# Mutating a minibinder against a Streptomyces Tudor domain-containing protein

The target is a Tudor domain-containing protein from Streptomyces, or possibly one domain of it.

Target sequence: MSLEPRSRWRPALAGGVAMLAGLVAGCSGATGNGTPAADRSSGQVSHWVDGATVESVAKTLHVRLPAAATEAKAAHWEGLQDDGLIMAFVLPTDEVDTFVAQLKPEQPLSLREQPLTRNTNPSTPFSHLGLPEPDLLARVREGQVCAPCEDNLNWLKVAVAQVDDRTSRVYLRGVD

Starting binder, 64 residues in three helices: GYSYEELEYYLEEFRRLIREIKREQGGRLSAEELFRELKEFFEENKFDREDMREFLFLLRRFFQ

The site centers on a target loop, Gly79 to Asp82, which offers a hydrophobic Leu80 and backbone groups available for hydrogen bonding. Acidic Glu78 and Asp83 flank it, with the target's His47 and Trp77 nearby. Every structure and binding outcome here is computed rather than measured.

## Trial 1: Lys22Glu + Arg28His

Calculations indicate that Lys22Glu + Arg28His strongly disfavors complex formation compared with the start. The binder's Lys22, in helix 1, hydrogen bonds to the backbone of target Gln81, while its loop residue Arg28 forms a salt bridge with target Asp82. The variant has no reliable placement, plausibly because it sheds positive charge beside an acidic loop.

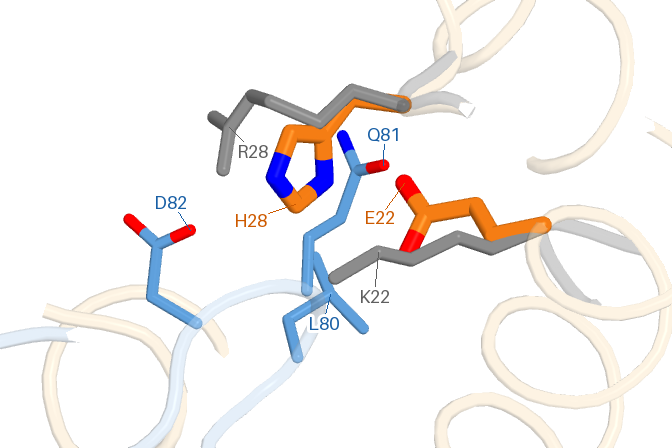
Lys22Glu + Arg28His overlaid on the earlier pose, with old side chains gray, new ones orange and target Leu80, Gln81 and Asp82 blue. Each close-up shows one of several predicted models, with close polar atoms joined by dashes; the discussion ignores those that don't recur across predictions.

## Trial 2: Glu8Leu + Gln25Asn + Leu29Ile

The predicted effect of Glu8Leu + Gln25Asn + Leu29Ile on binding is sharply negative. In the starting binder, Glu8 touches target Val45, Gln25 has no lasting contact, and Leu29 hydrogen bonds through its backbone to target Gln81. Isoleucine branches close to the backbone and might distort that loop, but without a trustworthy structure the cause stays open.

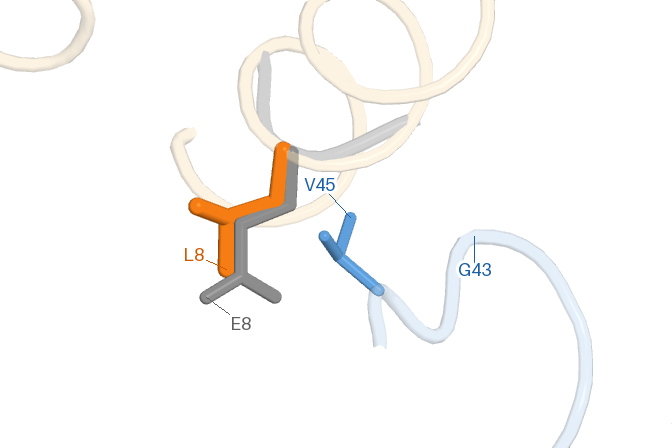
Glu8Leu on the earlier pose, with target Gly43 and Val45.

## Trial 3: Tyr9Thr

The model says Tyr9Thr leaves the interface about as strong as before. Tyr9, in binder helix 1, makes no consistent contact, whereas threonine meets target Leu3 in a shifted pose. Binder Phe62 gains target Gly79 and Leu80, while binder Phe63 loses Gly79. The start remains the running best.

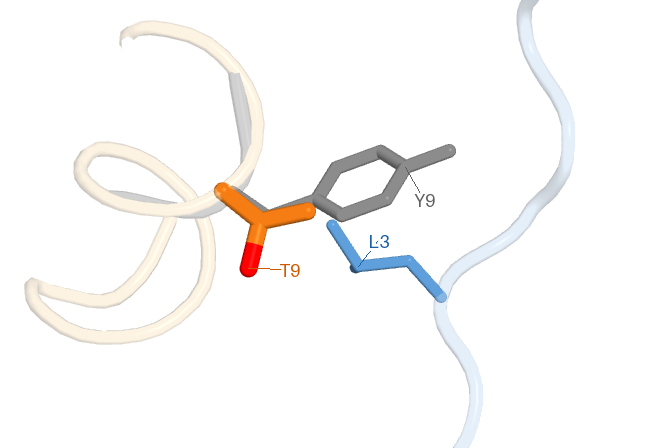
Tyr9Thr in the new pose, with target Leu3.

## Trial 4: Arg15Tyr + Ile18Thr + Phe63Gln

Against the running best, Arg15Tyr + Ile18Thr + Phe63Gln loses heavily on predicted affinity. All three original binder residues rest against target Leu80, and Arg15 also pairs with target Glu78. No convincing complex emerges, perhaps because the mutations both remove that salt bridge and surround the leucine with more polar groups.

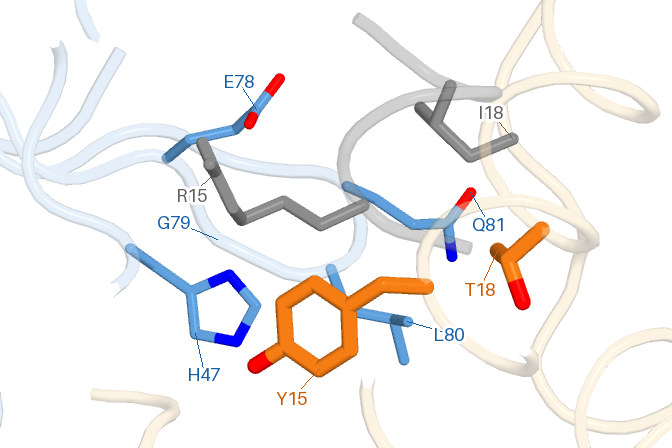
Arg15Tyr + Ile18Thr with target His47 and Glu78 through Gln81.

## Trial 5: Leu34Val

Next is Leu34Val, and the predicted call is greatly reduced binding. Leu34 reaches from binder helix 2 to target Leu80, and with valine the binder cannot be placed with confidence. Valine is hydrophobic too, but shorter and less suited to helices, so reach or helix stability probably matters here.

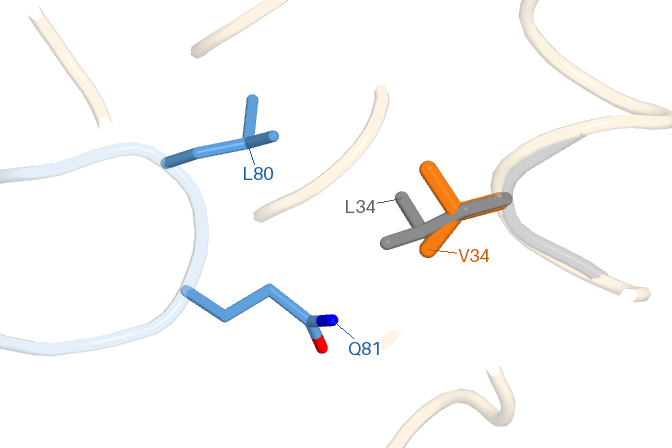
Leu34Val on the earlier pose, with target Leu80 and Gln81.

## Trial 6: Tyr9Leu + Arg19Pro

By calculation, Tyr9Leu + Arg19Pro makes complex formation far less favorable. Binder Arg19 hydrogen bonds to the backbone of target Gly79 and forms a salt bridge with target Asp83. Proline can do neither and tends to break helices, making it a likelier cause of the unresolved pose than the change at noncontacting position 9.

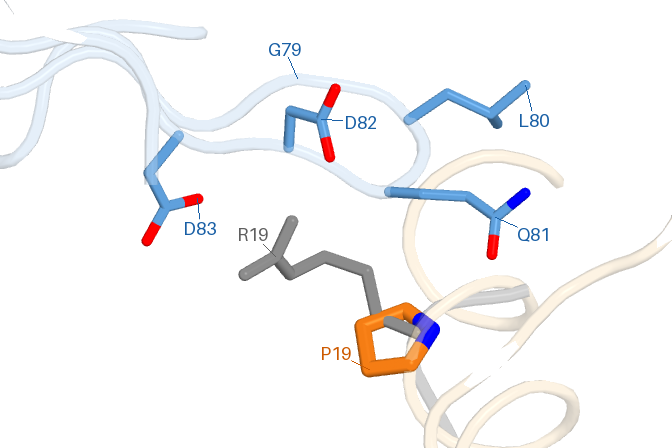
Arg19Pro on the earlier pose, with target Gly79 through Asp83.

## Trial 7: Tyr9Phe

The expected effect of Tyr9Phe on binding is roughly neutral. Neither ring makes steady contact with the target, so the hydroxyl appears dispensable, although the binder adopts a different pose. The starting design stays.

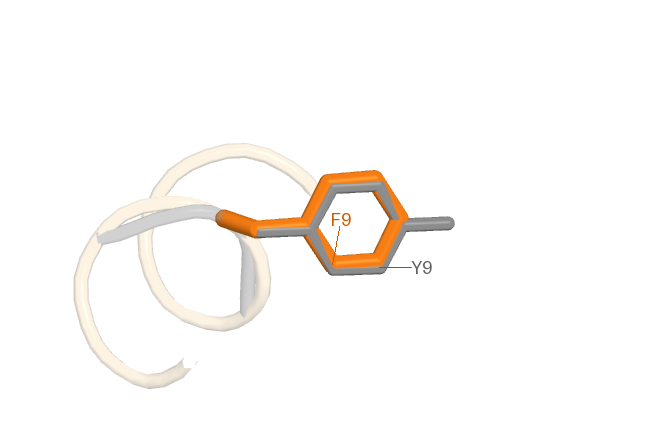
Tyr9Phe in the new pose, with no target residue close enough to draw.

## Trial 8: Tyr2Asp + Tyr9Trp + Leu29Asn

In the model, Tyr2Asp + Tyr9Trp + Leu29Asn severely weakens the interface. Neither binder tyrosine holds the target, but Leu29 lies against target Gln81. Losing that leucine is a reasonable suspect, though the variant's placement is uncertain and the other mutations could contribute.

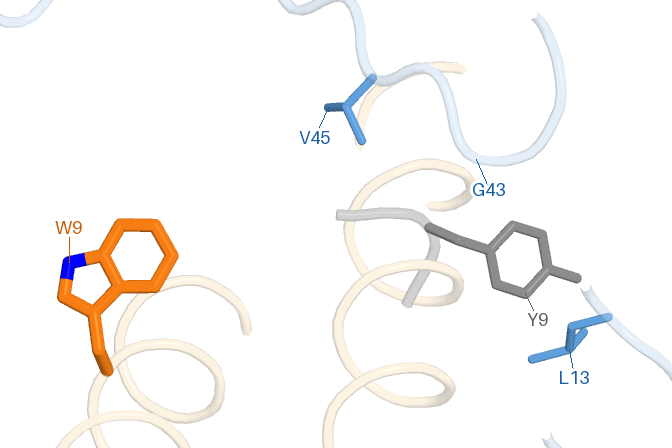
Tyr9Trp on the earlier pose, with target Leu13, Gly43 and Val45.

## Trial 9: Leu17Tyr + Phe62Leu

Against the running best, Leu17Tyr + Phe62Leu wins on predicted affinity. The binder takes a different pose. In helix 1, Tyr17 reaches target Trp9, where leucine had no stable partner. In helix 3, Phe62 only grazed target Trp77, but Leu62 nestles against target His47, Gly79 and Leu80 and makes a backbone-to-backbone hydrogen bond with Leu80.

The smaller side chain may let the backbones approach, while tyrosine offers an aromatic partner for tryptophan. Their shares cannot be separated, and both are carried forward.

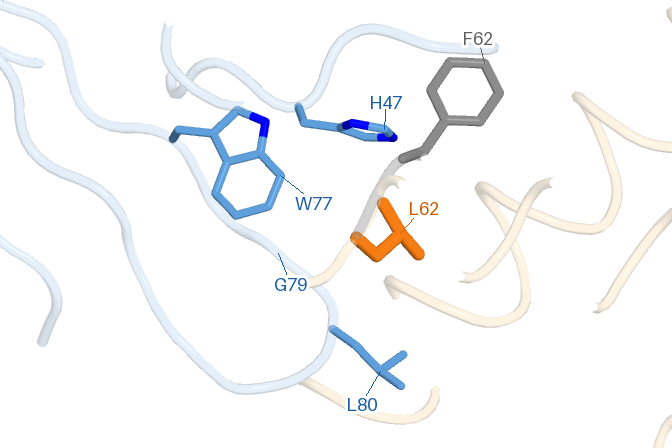
Phe62Leu in the new pose, with target His47, Trp77, Gly79 and Leu80.

## Trial 10: Tyr4Glu + Arg15Trp + Ala31Ser

For Tyr4Glu + Arg15Trp + Ala31Ser, the prediction is enhanced binding. In binder helix 1, Trp15 gives up arginine's salt bridge with target Glu78 but keeps the hydrogen bond to its backbone. It adds hydrogen bonds to target His47 and the Gly79 backbone, and leans on Leu80. A broad ring with a donor group seems suited to this partly polar surface.

Binder position 4 loses contact with target Arg40, and position 31 stays uninvolved. Elsewhere, binder Arg19 bonds to the backbone of target Gln81, and binder Glu40 pairs with target Arg8. All three mutations are kept, though none is tested alone.

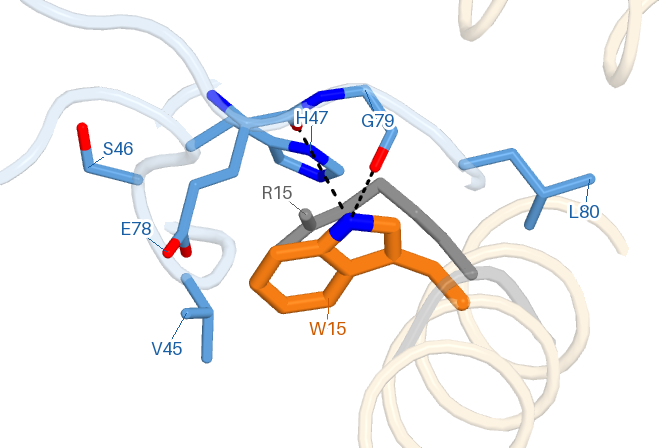
Arg15Trp with target Val45 through His47 and Glu78 through Leu80.

## Trial 11: Leu29Phe + Arg61Ala + Phe63Ile

Calculations indicate that Leu29Phe + Arg61Ala + Phe63Ile strongly disfavors the complex. In the running best, the binder's backbone bonds to target Gln81 at Leu29 and to target Ser123 at Arg61 and Phe63, and Phe63 touches target Leu80. New side chains might disturb that geometry, but there is no dependable pose to show how.

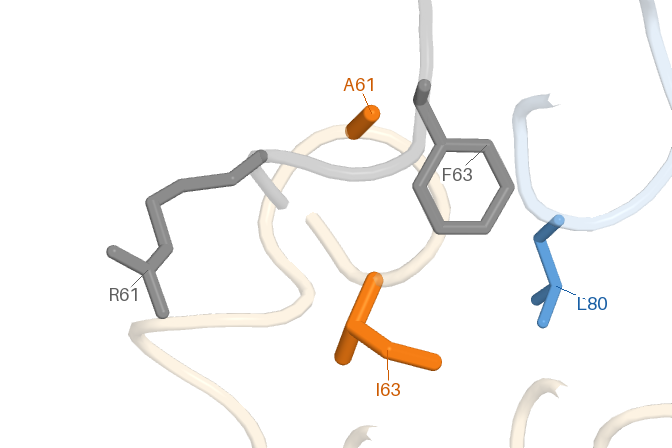
Arg61Ala + Phe63Ile on the earlier pose, with target Leu80.

## Trial 12: Phe63Met

The computed effect of Phe63Met on binding is about neutral. In the binder's tail, methionine preserves the packing against target Leu80, although the pose shifts and the backbone bond to target Ser123 disappears. A flexible hydrophobic chain apparently substitutes for the ring. The running best keeps Phe63.

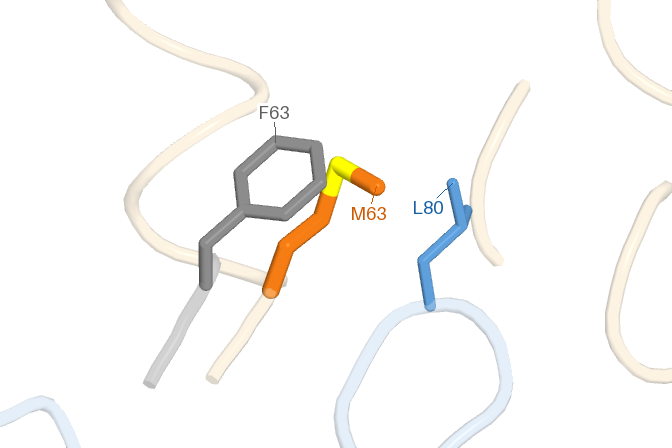
Phe63Met with target Leu80.

## Trial 13: Glu5Arg + Arg28Leu + Glu44Val

The model says Glu5Arg + Arg28Leu + Glu44Val greatly weakens the interface. Binder Glu5 has no regular partner, Glu44 in helix 2 touches target Trp9, and Arg28 pairs with target Asp82. As in trial 1, replacing Arg28 coincides with losing a credible pose, which suggests the salt bridge matters without isolating it.

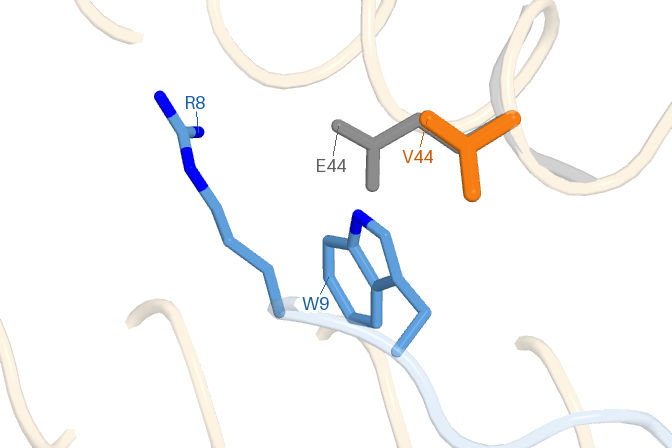
Glu44Val on the earlier pose, with target Arg8 and Trp9.

## Trial 14: Glu12Leu + Glu13Met + Arg61Tyr

Glu12Leu + Glu13Met + Arg61Tyr falls far behind the running best on predicted affinity. Binder position 12 trades a hydrogen bond with target His47 for packing against Val45, and position 13 brushes target Leu13 instead of Trp9. Binder positions 61 and 63 lose their backbone bonds to target Ser123, and Leu62 lets go of target Leu80. The new packing seems a poor exchange for these losses.

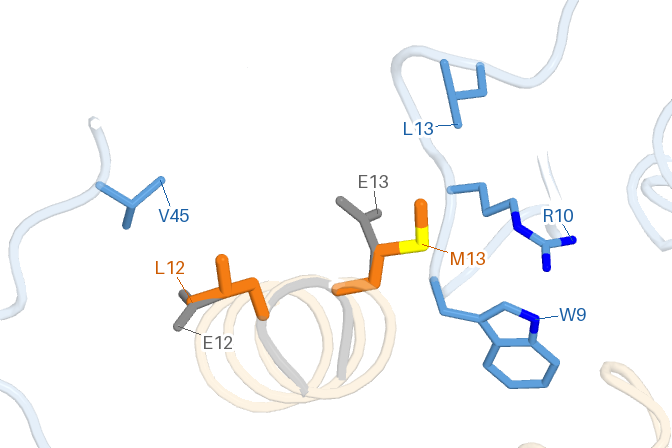
Glu12Leu + Glu13Met in the new pose, with target Trp9, Arg10, Leu13 and Val45.

## Trial 15: Gln64Phe

Next is Gln64Phe, and the predicted call is stronger binding. At the binder's last position, glutamine touches only target Val175. Phenylalanine keeps that contact and spreads across target Trp77, Asp82, Asp83 and Gly84, probably burying more surface.

As the pose shifts, binder Tyr17 gains target Arg6, while binder Glu40 and Phe63 lose their links to target Arg8 and Ser123, respectively. Phe64 joins the running best.

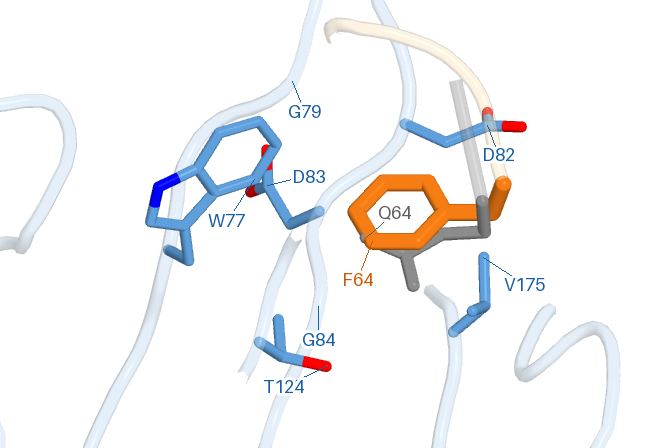
Gln64Phe with target residues including Trp77, Asp82, Asp83, Gly84 and Val175.

## Trial 16: Glu12Tyr

By calculation, Glu12Tyr strongly disfavors complex formation. From binder helix 1, tyrosine touches target Val45 and His47 but lacks glutamate's hydrogen bond to the histidine. Binder Trp15 also loses its bond to His47 as the pose shifts. New contacts between binder Tyr9 and target Arg10 apparently cannot replace this polar network.

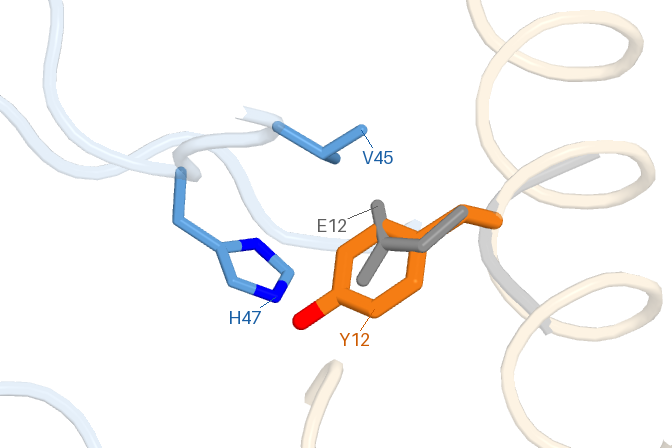
Glu12Tyr in the new pose, with target Val45 and His47.

## Trial 17: Phe64Ser

The predicted effect of Phe64Ser on binding is strongly negative. Small, polar serine keeps none of the ring's contacts around target Trp77 and Val175. The pose shifts, and binder Leu59, Arg61 and Leu62 also lose contacts, suggesting that the terminal ring helps seat helix 3.

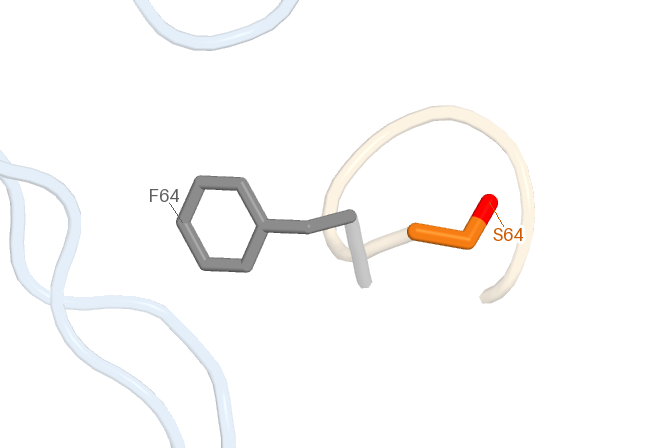
Phe64Ser in the new pose, with no target residue near enough to draw.

## Trial 18: Tyr17Arg + Phe64Gln

In the model, Tyr17Arg + Phe64Gln leaves a much weaker interface. In a different pose, binder Arg17 loses tyrosine's contacts with target Arg6 and Trp9, and Gln64 touches only target Pro122. Repulsion from Arg6 may contribute, but trial 15 already suggests that returning to glutamine is costly.

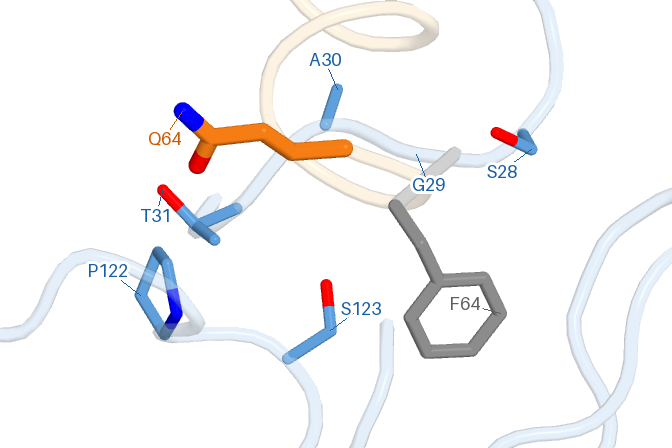
Phe64Gln in the new pose, with target Ser28 through Thr31, Pro122 and Ser123.

## The final design

The overall best comes from trial 15 and carries Tyr4Glu + Arg15Trp + Leu17Tyr + Ala31Ser + Phe62Leu + Gln64Phe. Its interface is confidently modelled, and it is predicted to bind far better than the start.

Final sequence: GYSEEELEYYLEEFWRYIREIKREQGGRLSSEELFRELKEFFEENKFDREDMREFLFLLRRLFF

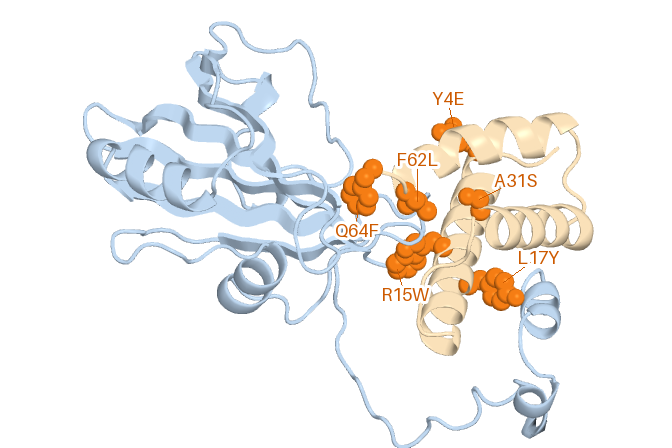
The final complex, with the target pale blue, the binder pale orange and side chains that differ from the start as orange spheres.

## What this target wants from a binder

The predictions favor a hydrophobic collar around target Leu80, built from binder Phe14, Trp15, Ile18, Leu34, Leu59, Leu62 and Phe63. They also favor phenylalanine at binder position 64, against target Trp77 and Val175. Trp15, Leu62 and Tyr17, which meets target Trp9, are supported by combined mutations only.

Around that core, the favored design supplies polar partners. Binder Glu12 and Trp15 hydrogen bond to target His47, while positively charged Arg19, Lys22 and Arg28 engage the target loop's backbone and its acids Glu78, Asp82 and Asp83. The binder's own backbone grips the loop at Leu29 and Leu62.

Binder position 9 tolerates threonine or phenylalanine, and 63 tolerates methionine. The predictions argue most directly against valine at 34, tyrosine at 12 and serine at 64. More tentatively, they discourage replacing Leu29, putting proline in helix 1 or removing the positive charges at 19, 22 and 28.